Reading an interface one change at a time: a minibinder against a phage tail assembly chaperone-like protein

The target is a phage tail assembly chaperone-like domain-containing protein from Pseudomonas.

Target sequence: MSEDNAVTIEFRPSAEAIAIAEWASIRTRRSQLLVAADSLQGADSPLTEAQSSELATYRQALRDIPQDVGDPFTITWPEAPAFLK

Starting binder, the first incumbent: DPFEKPSEEERREAERLFERMQELAEKAIAKAESLPEEQRERNLRIMYVFYRKAHDTYELFKLGRIDRELYEDLRALLEAFIYDLEEFLKQP

Backbone model:
Amino acid sequence: MSEDNAVTIEFRPSAEAIAIAEWASIRTRRSQLLVAADSLQGADSPLTEAQSSELATYRQALRDIPQDVGDPFTITWPEAPAFLK
Amino acid sequence: DPFEKPSEEERREAERLFERMQELAEKAIAKAESLPEEQRERNLRIMYVFYRKAHDTYELFKLGRIDRELYEDLRALLEAFIYDLEEFLKQP
């Protein structure tokens, strides 16, 4: 559509492309956080029983984050256990 | 198996798409750099947002720490970004 005044040249991603990019970012961050959490589950893990339970709850909350459903801008990220900070 | 990994062929395809995206992005950035200041900033900001997202996803993919879902995201993102870069480059 270049019929108006001096039409500008624009890089204009579609709404679909924007949604694809946002969901990819969400899934990428979720995957990064799961990988970090999984690194604490090895045979040599130093976690107490309480910490392991807290980590398992966090990991499940990450897995429960909706994917490709609803509004990606309304995603609420679970709080990481204090011992991960 | 909670997370299926992408095949070797899928890995090579993602690498080809990422390289194609980089080539188009270099051309699109150069074209955007030639625009008047207001247009330049607006176009470059949006391009870099998409480029950063694709790069971050691809880096995780390269580390072999992704599942099929993340591969599908990477492929969809690269294909969408490539399409929009090509459309931008078509403009006079």

Every structure and every binding effect below is a model's prediction, a reasonable guess at best and not a laboratory measurement.

Step 1. Glu69 sits on the binder's third helix, lightly touching the target's Arg27 and Arg30. What happens if the change is E69Q, which keeps roughly the size but removes the negative charge? Result: it comes out level with the incumbent in the prediction, so the incumbent stays. Gln69 now rests against Arg27, and the binder's Arg42 gains a salt bridge with the target's Glu10, but the neighboring Leu70 loses its contact with Arg27. These gains and losses may roughly cancel.

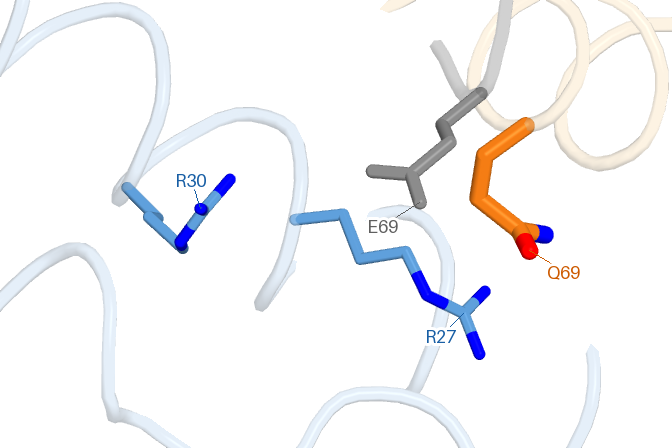
E69Q beside the target's Arg27 and Arg30, with the old side chain in gray, the new one in orange and the target's residues in blue. The close-ups each come from a single predicted structure, whose polar contacts are dashed; the text goes by what most predictions agree on, which may be fewer bonds.

Step 2. Leu85, also on helix 3, lies against the target's Phe11. Would a larger, aromatic neighbor suit that ring, as in L85F? Result: the change comes out behind in the prediction, and the incumbent stays. The model does not settle on a placement it can trust, so no new contacts can be read. Phenylalanine is bulkier than leucine, and perhaps there is too little room for it here.

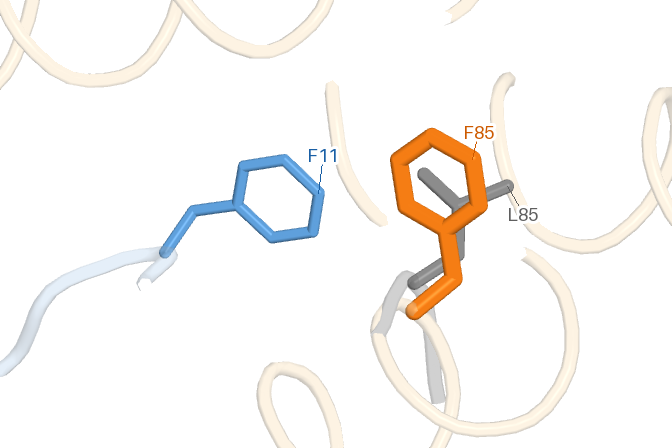
L85F beside the target's Phe11.

Step 3. Ile46, on helix 2, contacts the target's Phe11 and Pro13. What does trimming it slightly, with I46V, do? Result: nothing much; the two designs are level in the prediction, and the incumbent is kept. Val46 still reaches both Phe11 and Pro13, and Glu69 gains contact and a salt bridge with the target's Arg27. Valine is as greasy as isoleucine and only a little smaller, which probably explains the tolerance.

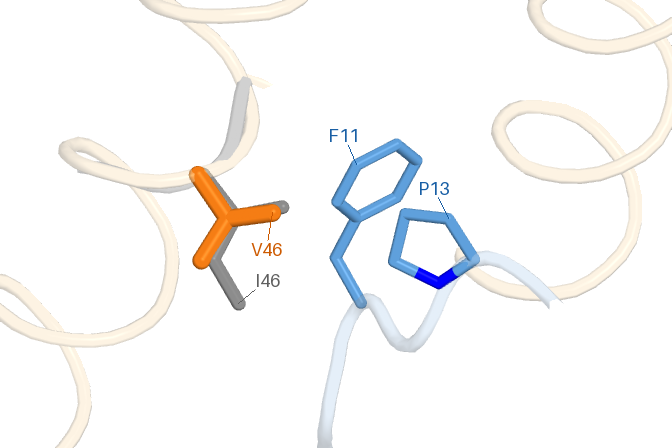
I46V beside the target's Phe11 and Pro13.

Step 4. Back to Glu69, with its light touch on the target's Arg27 and Arg30. If losing the charge is one question, what about replacing it with a greasy side chain, E69L? Result: again the prediction shows no real difference, and the incumbent holds. Leu69 leaves the arginines and only grazes the target's Gln67, while Leu70 loses Arg27. Since the weakened contacts cost nothing visible, the original glutamate probably contributes little in this design.

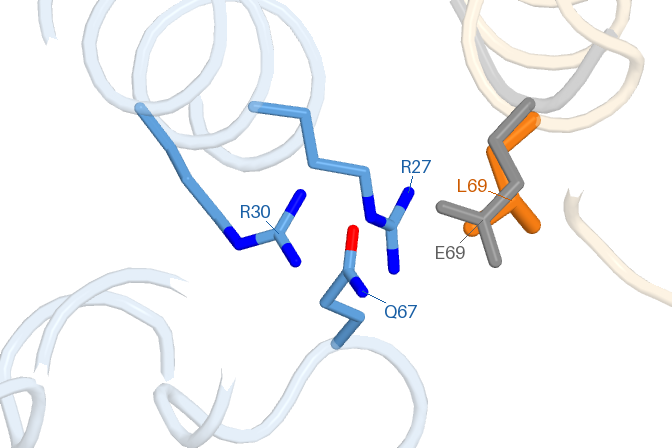
E69L, with the target's Arg27, Arg30 and Gln67 drawn.

Step 5. Asp84, on helix 3, rests against the target's Phe11 and Pro13. Does it matter if the same acid sits on a longer arm, as in D84E? Result: this change comes out ahead in the prediction and becomes the new incumbent. Glu84 keeps both contacts and adds a hydrogen bond to the backbone of the target's Ser14. The extra length likely lets the same charged group reach a polar partner.

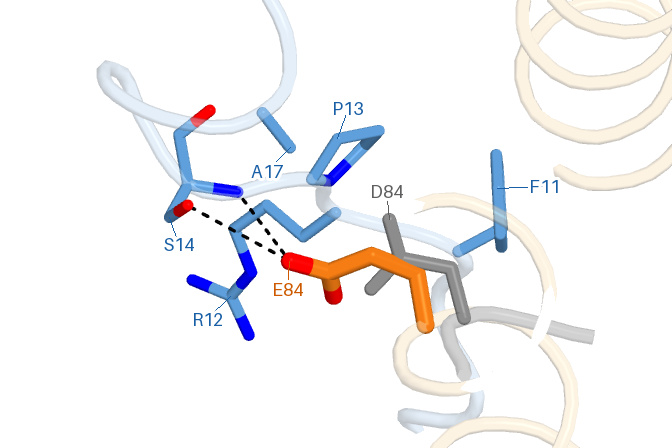
D84E beside the target's Phe11, Arg12, Pro13, Ser14 and Ala17.

Step 6. Two changes now arrive together, F50Y and F88L. Phe50, on helix 2, touches the target's Pro13, Ala17, Ile18 and Ala21; Phe88, on helix 3, touches Ile9, Glu10 and Phe11. Can one ring take a hydroxyl while the other is lost altogether? Result: the pair falls behind the incumbent in the prediction and is dropped. Tyr50 no longer contacts Ala17, and Leu88 no longer contacts Glu10. A polar group in a greasy patch and a missing ring could each hurt, but this test cannot separate them.

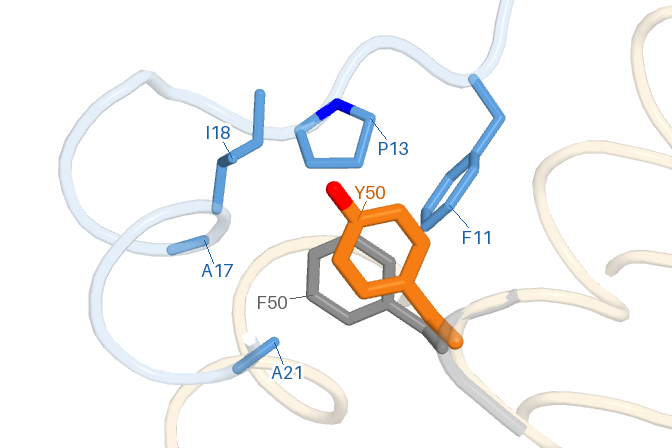
F50Y beside the target's Phe11, Pro13, Ala17, Ile18 and Ala21.

Step 7. Another pair, both on helix 2: K53D and L60V. Lys53 lies against the target's Ala21 and Ser25, with a salt bridge to Glu22 and a hydrogen bond to Ser25; Leu60 touches Thr28 and Gln32. What follows from reversing one charge and trimming one greasy side chain? Result: the double change comes out behind in the prediction, and the incumbent remains. Asp53 keeps only Ser25, while Val60 holds both its contacts and Asn43 gains one with Phe11. An acid near the target's Glu22 should be unwelcome, though the pairing leaves the blame unproven.

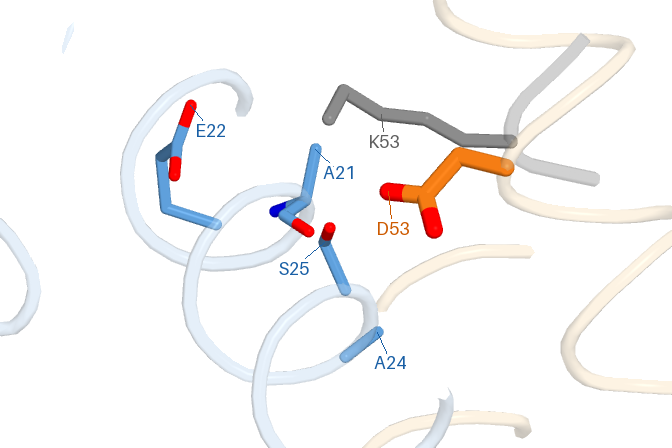
K53D beside the target's Ala21, Glu22, Ala24 and Ser25.

Step 8. In the current incumbent, Glu69 rests against the target's Arg27. Could an aromatic ring do that job instead, with E69Y? Result: the prediction puts the two designs level, so the incumbent stays. Tyr69 finds no steady partner on the target, and Leu70 loses Arg27; far away, the binder's Phe3 picks up Val35. As with glutamine and leucine, the position seems forgiving, probably because its contacts are marginal.

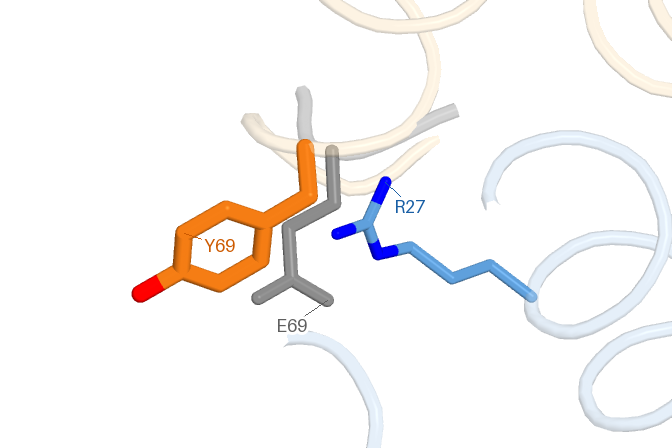
E69Y beside the target's Arg27.

Step 9. Lys53 again, with its contacts to Ala21 and Ser25, its salt bridge to Glu22 and its hydrogen bond to Ser25. What if the whole charged arm is swapped for a stiff proline, K53P? Result: surprisingly little, since the change comes out level in the prediction and the incumbent is retained. Pro53 touches only Ser25, and Leu60 loses Thr28, while Phe50 gains Phe11. Losing the salt bridge alone therefore does not explain how Asp53 and its partner change fared; the contacts leave this result partly open.

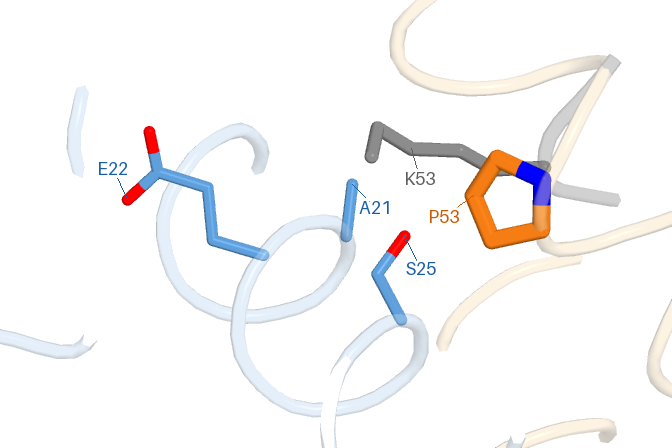
K53P beside the target's Ala21, Glu22 and Ser25.

Step 10. Gln39, near the start of helix 2, hydrogen-bonds to the backbone of the target's Val7. Is that bond worth having, or can a greasy side chain replace it, as in Q39V? Result: neither design leads in the prediction, and the incumbent stays. Val39 has no such polar group and just brushes Val7. The lost hydrogen bond probably counts for little at this edge of the interface.

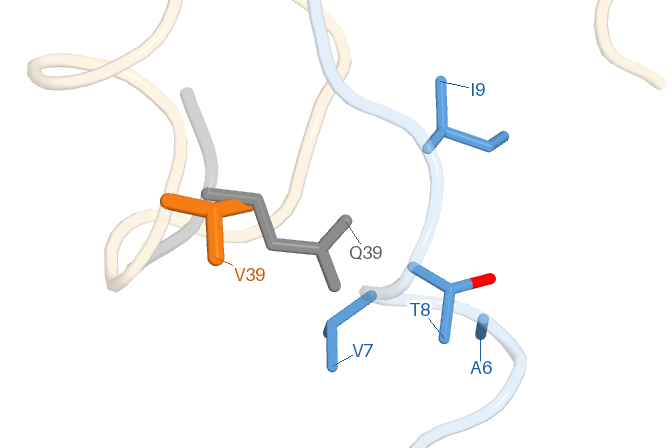
Q39V beside the target's Ala6, Val7, Thr8 and Ile9.

Step 11. Phe88 returns, this time alone, still touching the target's Ile9, Glu10 and Phe11. Will a branched, greasy side chain serve as well, with F88I? Result: no, it comes out behind in the prediction, and the incumbent stands. Yet Ile88 touches the same three residues, and Asn43 even gains Phe11. The contact list does not explain the loss; the missing aromatic ring may matter, which would also fit the earlier leucine pair.

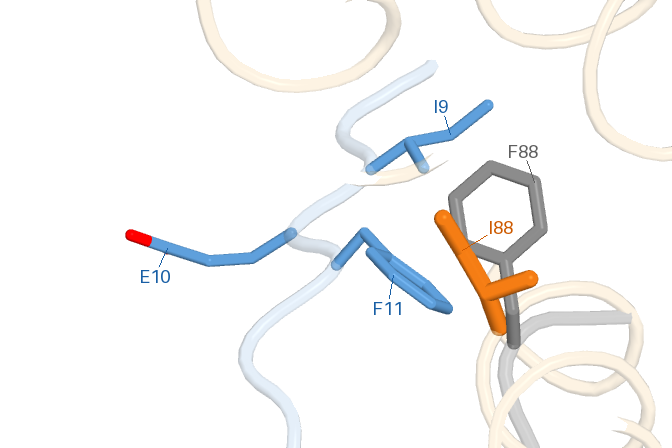
F88I beside the target's Ile9, Glu10 and Phe11.

Step 12. Next come T57Q and Y71F together. Thr57, on helix 2, hydrogen-bonds to the target's Thr28; Tyr71, on helix 3, has no steady target contact. What do a longer polar arm and a lost hydroxyl bring? Result: the pair comes out ahead in the prediction and is carried forward as the incumbent. Oddly, Gln57 only skims Ala24 and Thr28 in this model, and Phe71 still touches nothing steadily. The contacts do not account for the gain, and neither change can claim it.

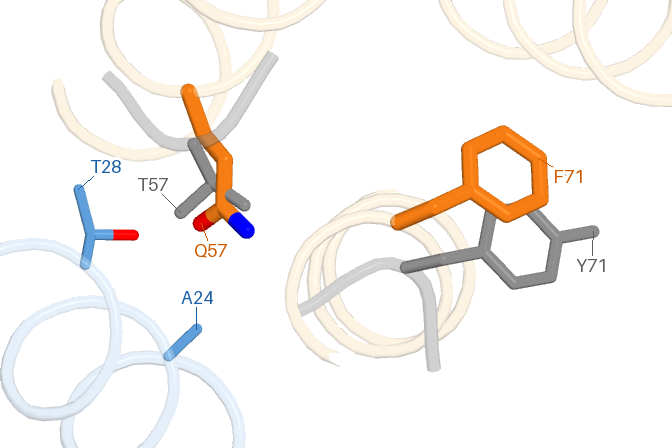
T57Q and Y71F, with the target's Ala24 and Thr28 drawn.

Step 13. Two greasy enlargements are tried at once, A25F and L60F. Ala25, on helix 1, has no steady target contact; Leu60, on helix 2, lightly touches the target's Thr28 and Gln32. Does more bulk mean more binding? Result: not here, as the pair comes out behind in the prediction and the incumbent stays. Phe60 does press more firmly on Thr28 and Gln32, while Phe25 meets nothing. Extra bulk may disturb the fit somewhere, but which ring is responsible remains unknown.

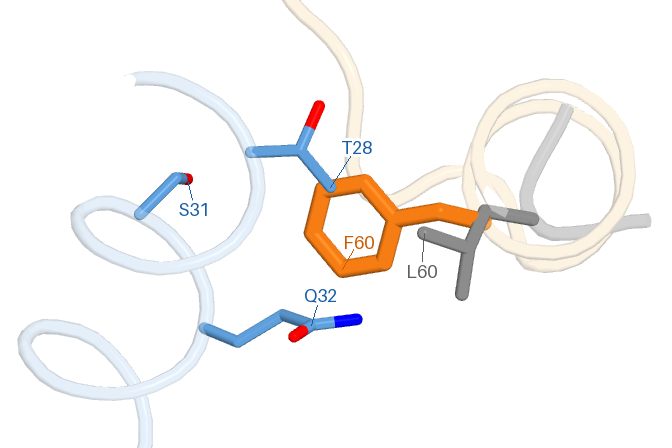
L60F beside the target's Thr28, Ser31 and Gln32.

Step 14. Glu8 lies on helix 1, away from the target. Does removing its side chain entirely, with E8G, reach the interface at all? Result: the prediction finds the designs level, so the incumbent is unchanged. Gly8 touches nothing on the target either, though Glu69 gains a salt bridge with Arg30. A position without target contacts would be expected to have little direct say.

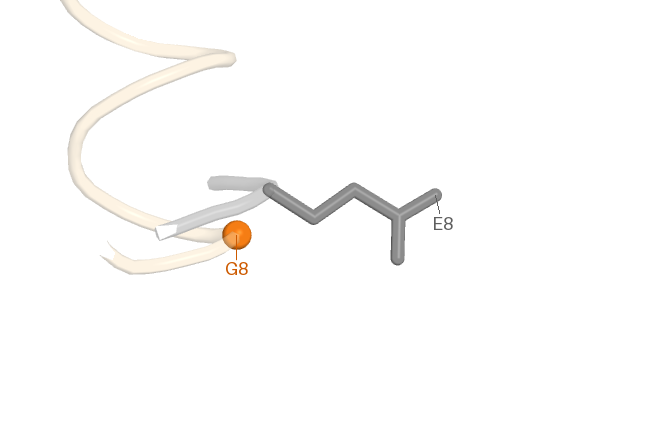
E8G, where no target residue is close enough to be drawn.

Step 15. Here P2N and L70S come together. Pro2, in the loop at the start of the binder, has no steady target contact; Leu70, on helix 3, rests against the target's Arg27. Can a short polar side chain stand in for leucine? Result: the pair comes out behind in the prediction, and the incumbent is kept. Ser70 barely reaches Thr28, and Glu69 loses Arg27, although Gln57 gains a hydrogen bond to Thr28. Serine may simply be too small, but Asn2 changes at the same time.

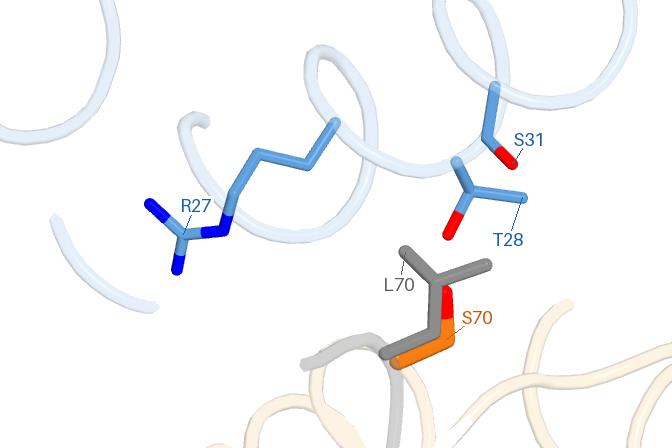
L70S beside the target's Arg27, Thr28 and Ser31.

Step 16. Leu70 once more, in contact with the target's Arg27. What if its replacement is polar but long, L70Q? Result: this one comes out ahead in the prediction and becomes the incumbent. Gln70 keeps Arg27 and adds a hydrogen bond to Thr28; Gln57 also hydrogen-bonds to Thr28, and Glu69 forms a salt bridge with Arg27. A side chain with both reach and polarity seems to suit this patch.

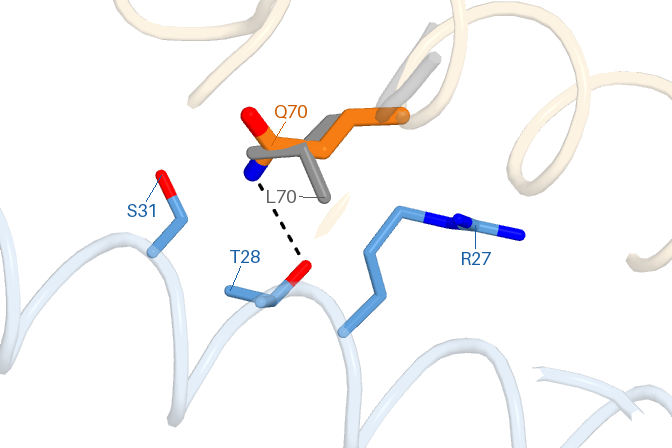
L70Q beside the target's Arg27, Thr28 and Ser31.

Step 17. K53P is tried again, now on the new incumbent, where Lys53 touches the target's Ala21, bridges to Glu22 and hydrogen-bonds to Ser25. Does the proline behave as it did before? Result: this time it comes out far behind in the prediction, and the incumbent stays. Pro53 touches only Ala24; Glu69 and Gln70 lose their contacts with Arg27, and Gln70 also loses its bond to Thr28. Proline can disturb a helix, and this design may have more polar contacts to lose.

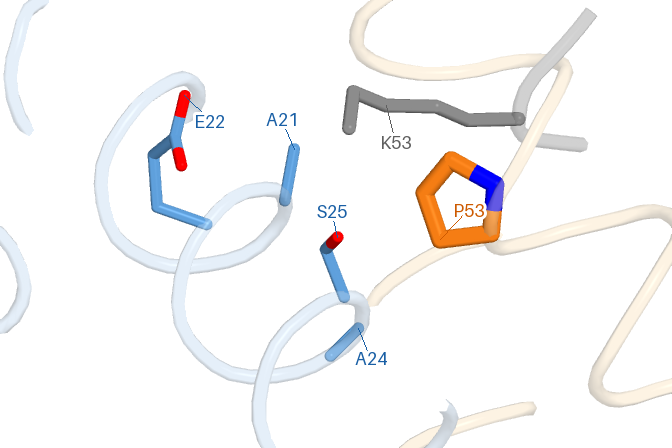
K53P beside the target's Ala21, Glu22, Ala24 and Ser25.

The overall best is therefore the design from Step 16, which carries D84E, T57Q, Y71F and L70Q and comes out far ahead of the starting design in the prediction.

Final binder: DPFEKPSEEERREAERLFERMQELAEKAIAKAESLPEEQRERNLRIMYVFYRKAHDQYELFKLGRIDREQFEDLRALLEAFIYELEEFLKQP

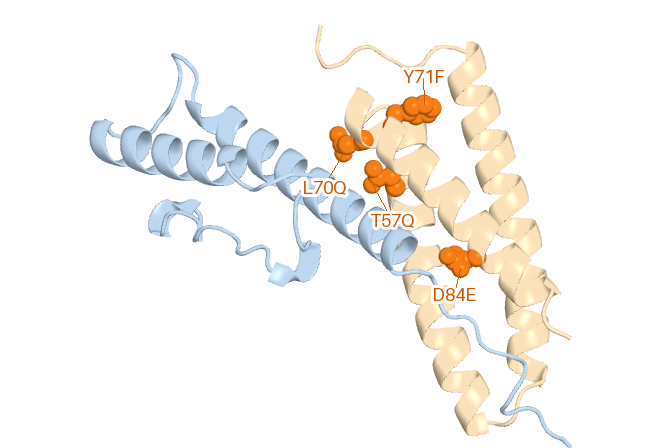
The whole final complex, with the target pale blue, the binder pale orange and the side chains that differ from the start shown as orange spheres.

What does this target want from a binder? Around its Phe11 and Pro13, the predictions favor a greasy surface: Ile46 or the similar valine, Met47, Phe50, Phe81, Leu85 and Phe88. Keep leucine at 85 rather than phenylalanine, and an aromatic ring at 88. Tyrosine at 50 remains doubtful, having been tried only alongside a change at 88. At 84, a glutamate long enough to reach Ser14 is favored over aspartate.

Along the target's helix, polar and charged partners matter more. Asp73 pairs with Arg27, and Lys53 with Glu22. Glutamine at 70 is favored for reaching Arg27 and Thr28, and glutamine at 57 can join it at Thr28, though its own share of the gain is unproven. Position 69 tolerates several side chains, at least before glutamine arrives at 70.

The predictions advise against proline at 53 in the final design, though an earlier version tolerates it. Aspartate at 53, serine at 70 and phenylalanine at 60 also look unpromising, but each was tested with a second change, so those cautions stay provisional.